# Mutating a minibinder against an Actinomycetes cupin domain-containing protein

Target, a cupin domain-containing protein from Actinomycetes: MIDVNPLDLELTSEGIVTGATAGEPEQFSATIANQDGVRVGVWRCEPGEFPWSWENAEMFHVIEGAGTITDEDGREHEVAPGKVFFMPAGSSAKWKVTKTIRKSWVVANPEQ

Starting minibinder: SEEEEEEEEEAEGGAEQELLVLLAEFRQFFAAIQAKGGELSEEDIERNRSLFDRFERIVERMQEEQEEQ

Co-folded model of the target and the binder:
């Protein structure tokens, strides 16, 4: 059974991103479906700076907002509407969010 | 009016079925990208964005159906 909420109404606050180093980046999410070895959902995050580690691989598409992702090598990648990313399992990066980001995401379950 | 012939199909949770089909496509795409080391060609980027556009349209349609209530 899939129980979906509209993107702009019913995201659940997950609090300030753990390890935030600037701002108060409150994050919000909803998982729309979790089946066939993947989870898919939406995410919103307020401005701030924070590290993020991907235990599982994730693809995402930026719908709204602005910022950068700095990878482990120090390379900066622009976060902007229309951008898509593939983050391998085990990777990490630092987010800098300058305008509230909204994204759609797909995460692979570990056993796939 | 005959333009309404497809209404029942959409109202019976067609969006949920479309989402399940889309999840399978996401899984296949994920596996293909992982098999080649995680790099996306221009064609892969276009495909990935198209899949996400479909996902977002499905969610928007679900929202519109709720607002009609």
């Amino acid at each position: 059974m899939i129980d979906v909420n509209p993107l702009d109404l019913e995201l659940t606050s997950e609090g300030i991103v753990t390890g935030a180093t600037a701002g108060e980046p409150e994050q919000f999410s909803a998982t729309i479906a979790n089946q066939d070895g993947v989870r898919v959902g939406v995410w919103r995050c307020e401005p701030g700076e924070f590290p993020w580690s991907w235990e599982n691989a994730e693809m995402f598409h930026v719908i709204e907002g602005a910022g950068t992702i700095t990878d482990e090598d120090g390379r900066e990648h622009e976060v902007a509407p229309g951008k898509v990313f593939f983050m391998p399992a085990g990777s990490s990066a630092k987010w800098k969010v300058t305008k509230t980001i909204r994204k759609s995401w797909v995460v692979a379950n570990p056993e796939q | 009016s005959e333009e309404e012939e497809e209404e029942e199909e959409e109202a019976e949770g067609g969006a949920e079925q479309e989402l399940l089909v889309l999840l399978a496509e996401f899984r296949q795409f994920f596996a293909a990208i992982q098999a080649k080391g995680g790099e996306l060609s221009e064609e892969d980027i276009e495909r990935n964005r198209s899949l996400f556009d479909r996902f977002e349209r499905i969610v928007e349609r679900m929202q519109e159906e709720q607002e009609e209530q």

All the structures and binding outcomes here came from computation, not measurement.

## Glu16Asp/Phe55Leu

Glu16Asp/Phe55Leu ranked worse than the starting design. Phe55, on the binder's second helix, had covered the target's Ile32, Val40, Gly41 and Ser104, while leucine reached only Val40. Neither residue at position 16 made a steady contact, so losing the broad ring was the likelier cause.

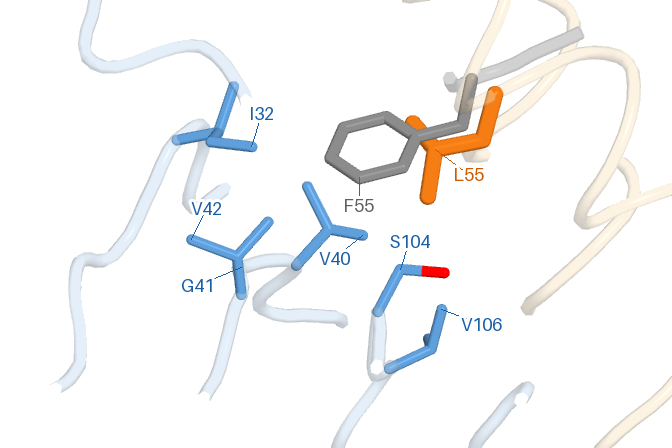
Phe55Leu near the target's Ile32, Val40 and Ser104, with the old side chain gray, the new one orange and target residues blue. These views use one predicted model apiece and draw its polar contacts as dashes; the description keeps to bonds found in a majority of the models.

## Phe52Ile/Gln63Ile

This mutant scored far below the start and could not be placed confidently on the target. The binder's Phe52 had lain across two target strands, Met59 to His61 and Ser104 to Val106, whereas Gln63 only grazed a loop. Smaller, branched isoleucine probably could not fill in for the ring.

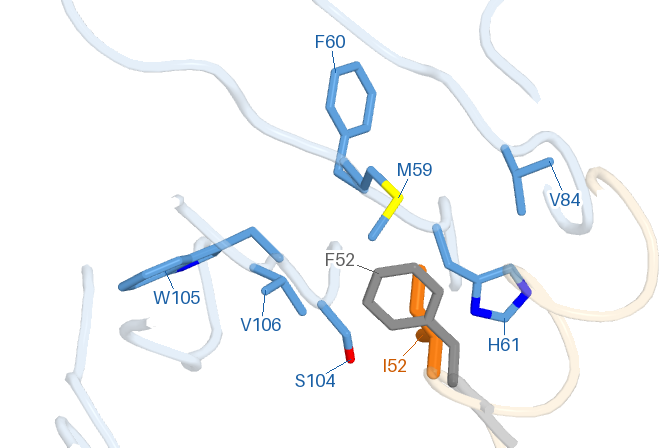
Phe52Ile laid onto the earlier pose, near the target's Met59, His61 and Trp105.

## Glu16Ala/Leu19Gln

Glu16Ala/Leu19Gln ranked far worse than the start, with no reliable binding position. On the binder's first helix, Leu19 had rested against the target's Ala33, and Glu16 had no lasting partner. Polar glutamine may have suited that nonpolar spot poorly.

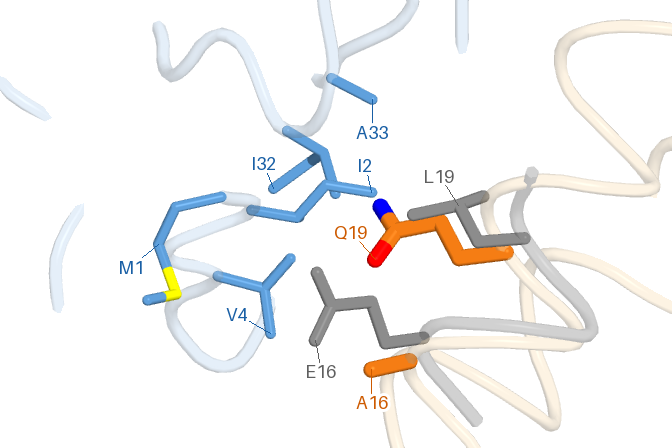
Glu16Ala/Leu19Gln laid onto the earlier pose, near the target's Ile32 and Ala33.

## Arg27Lys/Phe30Met

Arg27Lys/Phe30Met scored above the start and became the best design so far. Both mutations sat on the first helix. Lysine kept arginine's hydrogen bond to the backbone of the target's Asp36 and leaned on Val38. Methionine retained the target's Ala57, Glu58, Met59, Val106 and Ala108 but let go of Phe86 and Val107, while the binder's Asn48 gained the target's Val84. Flexible methionine may have fitted more comfortably, though either mutation could have brought the gain.

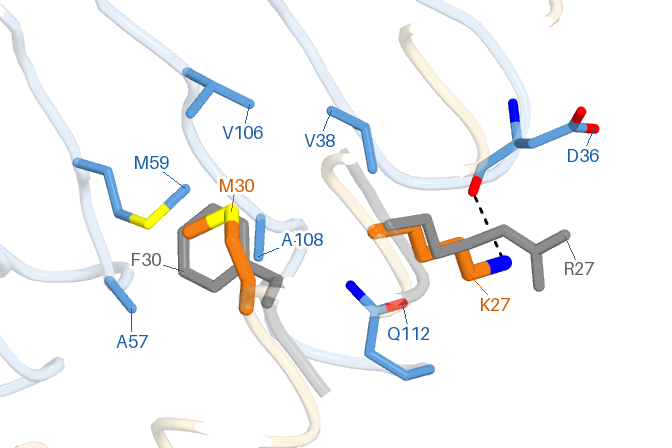
Arg27Lys/Phe30Met near the target's Asp36, Val38, Met59 and Val106.

## Met30Arg/Glu56Phe

With Met30Arg/Glu56Phe, the design ranked far worse than the best so far, and its placement became uncertain. Arginine brought a charge to methionine's largely nonpolar site. On the second helix, phenylalanine could not make Glu56's hydrogen bonds to the target's His61 and Ser104. Either change might have been responsible.

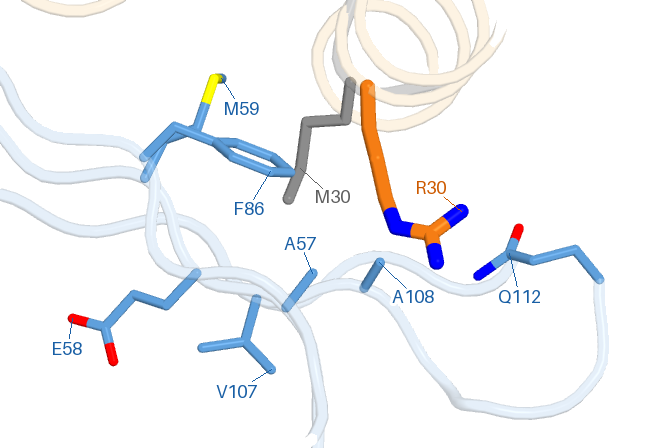
Met30Arg laid onto the earlier pose, near the target's Ala57, Met59 and Phe86.

## Gly38Phe/Met62Lys

This pair scored far below the best design so far. Gly38, in the loop between the binder's helices, had only brushed the target's Phe86. Phenylalanine reached the target's Pro88, but the binder's Met30 and Ile45 lost hold of Glu58 and Val84, respectively. Position 62 made no steady contact either way, so the loop may have needed glycine's flexibility.

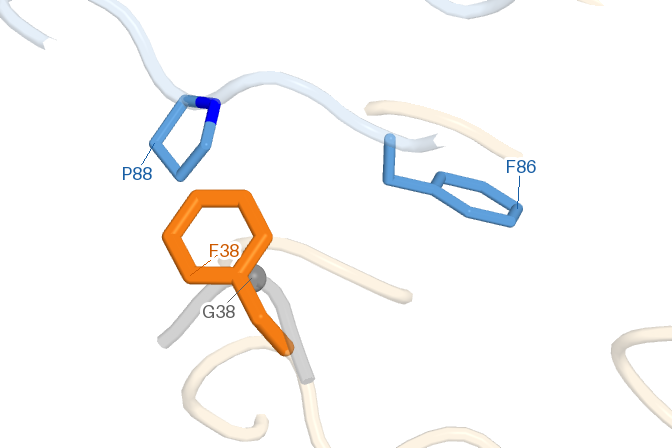
Gly38Phe beside the target's Phe86 and Pro88.

## Phe52Trp/Glu56Lys

Phe52Trp/Glu56Lys ranked about level with the best design so far and was not kept. The binder shifted: tryptophan stayed on the target's Ser104 to Val106 but traded Met59 to His61 for Ile2 and Val40. Lysine lost glutamate's hydrogen bonds and found no steady partner. The larger ring may have compensated in this different arrangement.

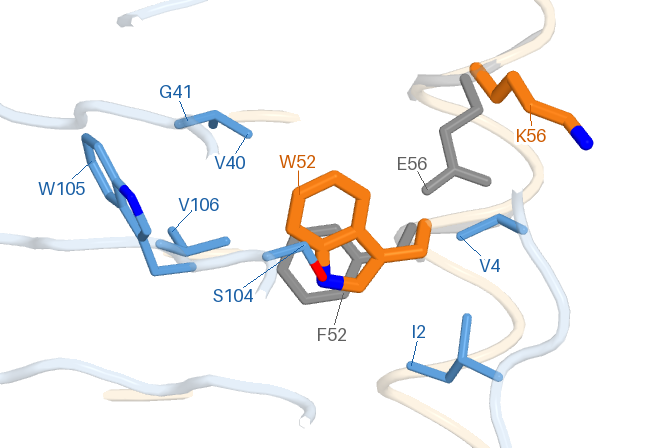
Phe52Trp/Glu56Lys, with the old binder laid onto the new pose, near the target's Ile2, Val40 and Trp105.

## Leu20Met/Glu56Ile

Leu20Met/Glu56Ile fell far below the best design so far. Both residues at binder position 20 just skimmed the target's Gln35. Isoleucine exchanged Glu56's contacts with the target's His61, Ile63 and Ser104 for Pro6, and the binder's Gln63 gained the target's Leu9. Lost hydrogen bonds alone did not explain the drop, since the Lys56 mutant had lacked them too.

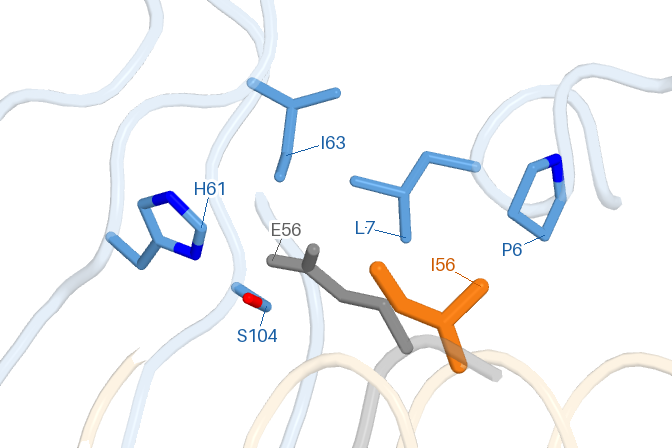
Glu56Ile near the target's Pro6, His61 and Ser104.

## Phe26Met/Leu40Met

Phe26Met/Leu40Met ranked better and took over as the best design so far. On the first helix, Met26 kept the target's Met59 and Val106 while giving up Val40. In the binder's loop, Leu40 had touched only the target's Phe86, but methionine stretched along Val84, Phe85 and Phe86. The binder's Met30 also picked up Phe86. Fuller coverage of this hydrophobic strand plausibly helped, although neither mutation was tested alone.

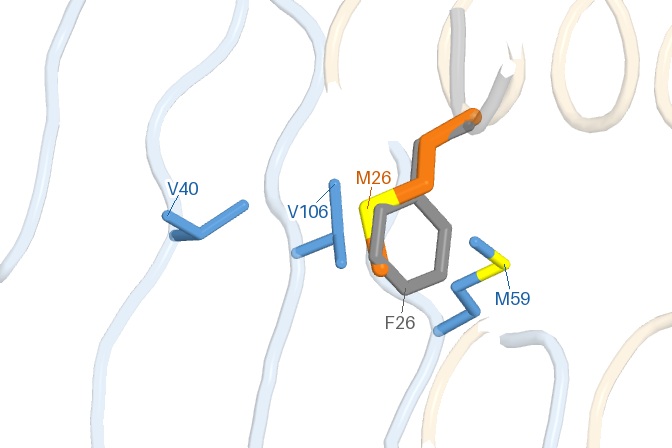
Phe26Met near the target's Val40, Met59 and Val106.

## Met26Gln/Phe55Gln

Met26Gln/Phe55Gln scored below the new best design. Gln26 kept the target's Val106 but lost Met59. Gln55 hydrogen-bonded to the backbone of the target's Trp105, yet retained only Val40 of the ring's partners. The binder's Met30 and Met40 also lost contacts with Phe86 and Phe85, respectively. The new bond apparently did not repay the lost nonpolar packing.

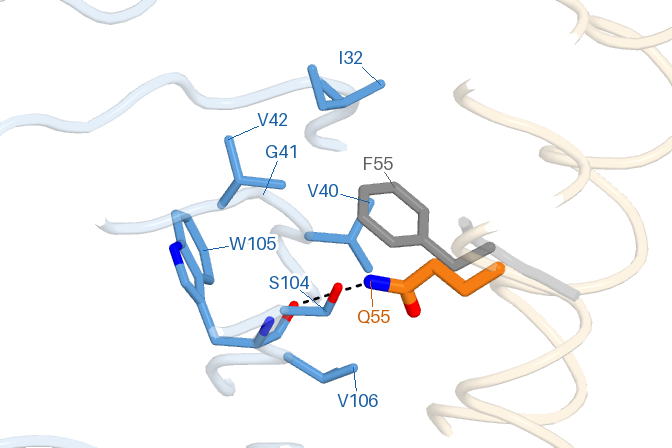
Phe55Gln near the target's Ile32, Val40 and Trp105.

## Ala24Gln/Gln66Leu

Ala24Gln/Gln66Leu left the ranking essentially unchanged and was set aside. Where alanine had made no steady contact, Gln24 hydrogen-bonded to the target's Asp36. Binder position 66 stayed unengaged, and Val59 moved from the target's Leu7 to Pro6. A hydrogen bond at the edge of an interface often gains little, because water can satisfy the same groups.

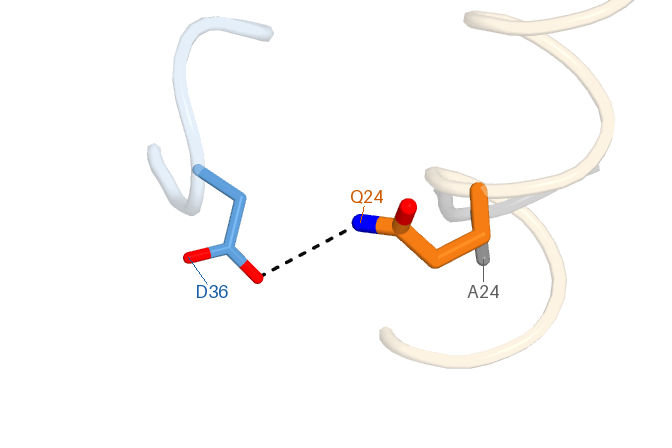
Ala24Gln beside the target's Asp36.

## Arg49His/Gln66Leu

This mutant also scored about the same as the best design so far, which stayed in place. On the second helix, histidine preserved arginine's hydrogen bond to the backbone of the target's Gly82 and its contact with Val84, while Leu66 merely grazed the target's Val4. Histidine seemed able to do arginine's job.

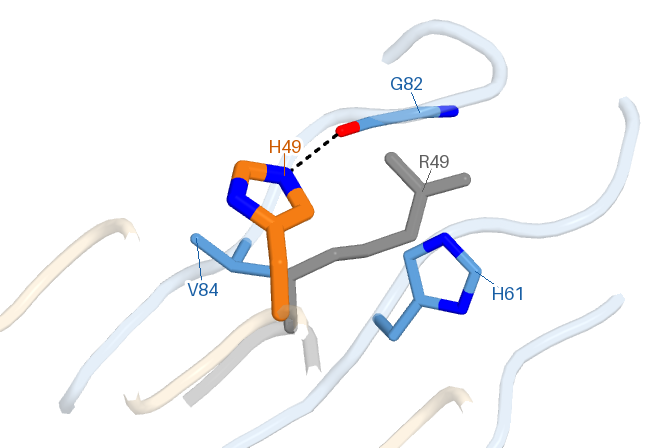
Arg49His near the target's His61, Gly82 and Val84.

## Leu20Ile/Arg49Lys

Leu20Ile/Arg49Lys ranked on a par with the best design so far and was not adopted. Ile20 loosened leucine's contact with the target's Gln35, and Lys49 kept Val84 without the bond to Gly82. The binder's Val59 also left the target's Leu7. None of these lost contacts appeared essential.

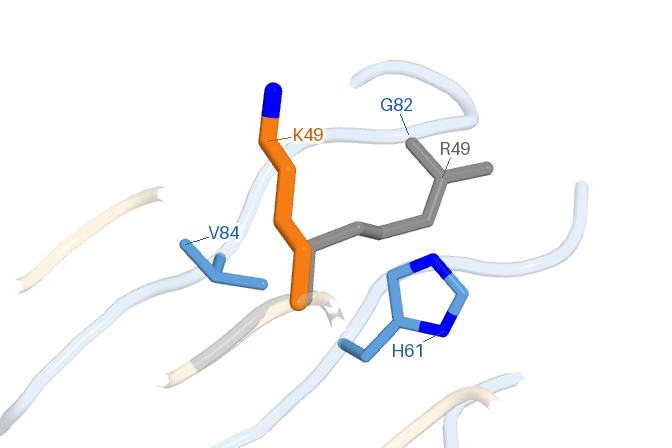
Arg49Lys near the target's His61, Gly82 and Val84.

## Gln34Lys/Phe55Leu

Gln34Lys/Phe55Leu ranked worse than the best design so far. Binder position 34 made only glancing contact before and after. Leu55 again held the target's Val40 but missed Ile32, Gly41 and Ser104. The same loss with a different companion mutation strengthened the case for phenylalanine.

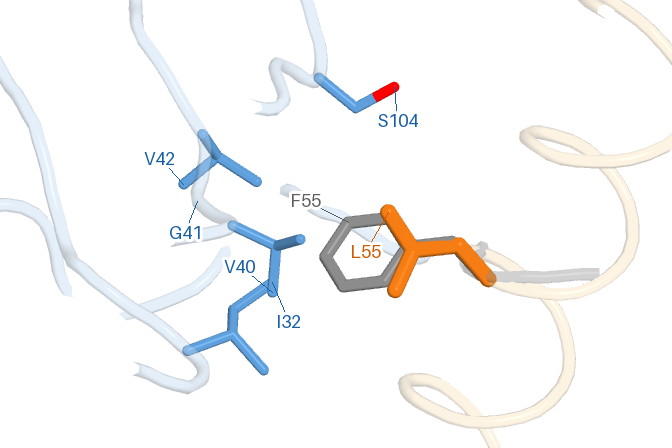
Phe55Leu near the target's Ile32, Val40, Gly41 and Ser104.

## Gly38Asp/Phe52Tyr

Gly38Asp/Phe52Tyr scored far below the best design so far, with no trustworthy pose. Tyrosine added a hydroxyl to the ring that had lain against the target's Met59 to His61, where a polar tip may have been hard to accommodate. Aspartate could equally have disturbed the binder's loop by replacing its flexible glycine.

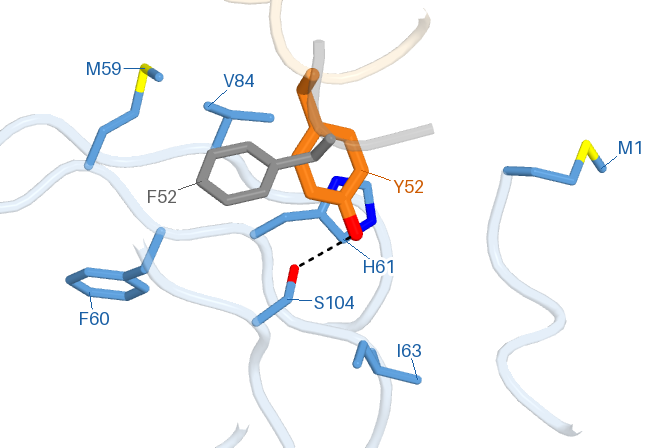
Phe52Tyr laid onto the earlier pose, near the target's Met59, Phe60 and His61.

## Leu19Ser/Phe55Asn

With Leu19Ser/Phe55Asn, the binder ranked far worse than the best design so far and had no dependable placement. Small polar residues replaced the hydrophobic ones that had covered the target's Ala33 and the patch around Ile32 and Val40. That probably left too little to pack against these strands.

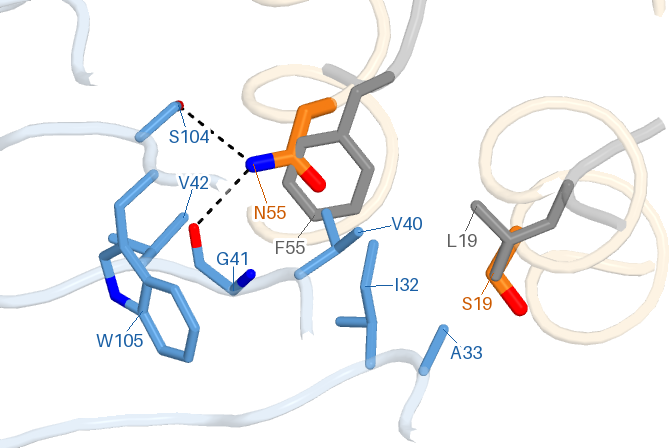
Leu19Ser/Phe55Asn laid onto the earlier pose, near the target's Ile32, Ala33 and Val40.

## Leu20Thr/Glu56Thr

Leu20Thr/Glu56Thr scored roughly level with the best design so far and was not carried forward. Thr20 hydrogen-bonded to the target's Gln35, where leucine had packed. Thr56 gave up glutamate's hydrogen bonds and settled against the target's Leu7, as did the binder's Phe55, while Leu19 slipped off Ala33. The new contacts may have offset the losses.

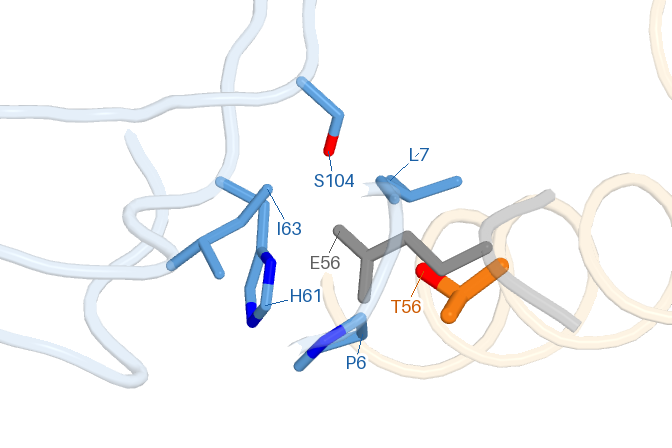
Glu56Thr near the target's Leu7, His61 and Ser104.

## The design and its interface

The best design overall carried Phe26Met/Arg27Lys/Phe30Met/Leu40Met. It ranked far better than the start, with a confidently predicted interface.

Final sequence: SEEEEEEEEEAEGGAEQELLVLLAEMKQFMAAIQAKGGEMSEEDIERNRSLFDRFERIVERMQEEQEEQ

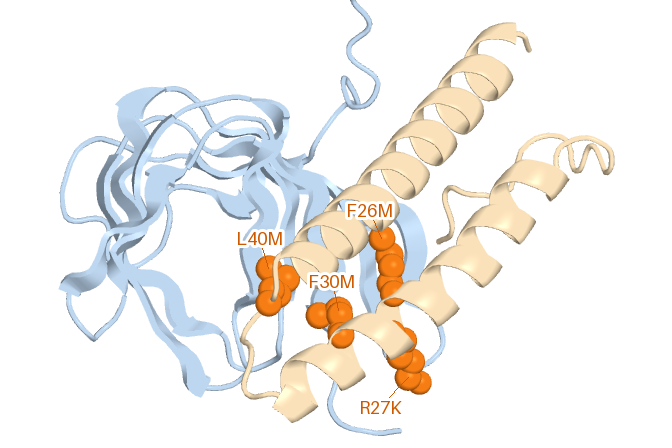
The final complex, with the target pale blue, the binder pale orange and the side chains that differ from the start as orange spheres.

The predictions favored broad hydrophobic coverage of this target's strands. The binder's Phe52 spanned the target's Met59 to His61 and Ser104 to Val106, and Phe55 covered Ile32, Val40 and Gly41. Every mutant replacing Phe55 ranked worse, and at position 52 only tryptophan held level, in a shifted pose. Methionines suited binder positions 26 and 30, over the target's Met59 and Val106, and position 40, along Val84 to Phe86. Lys27 supplied a hydrogen bond to the backbone of the target's Asp36.

Polar contacts were more negotiable. Binder position 49 accepted histidine or lysine, and Glu56 could give way to lysine or threonine in the pairs tested, though mutants with phenylalanine or isoleucine there ranked far worse. Since mutations always came in pairs, blame remains an inference, but the predictions argue against polar or charged residues at binder positions 19, 26, 30 and 55, isoleucine or tyrosine at 52, and replacing the loop's Gly38.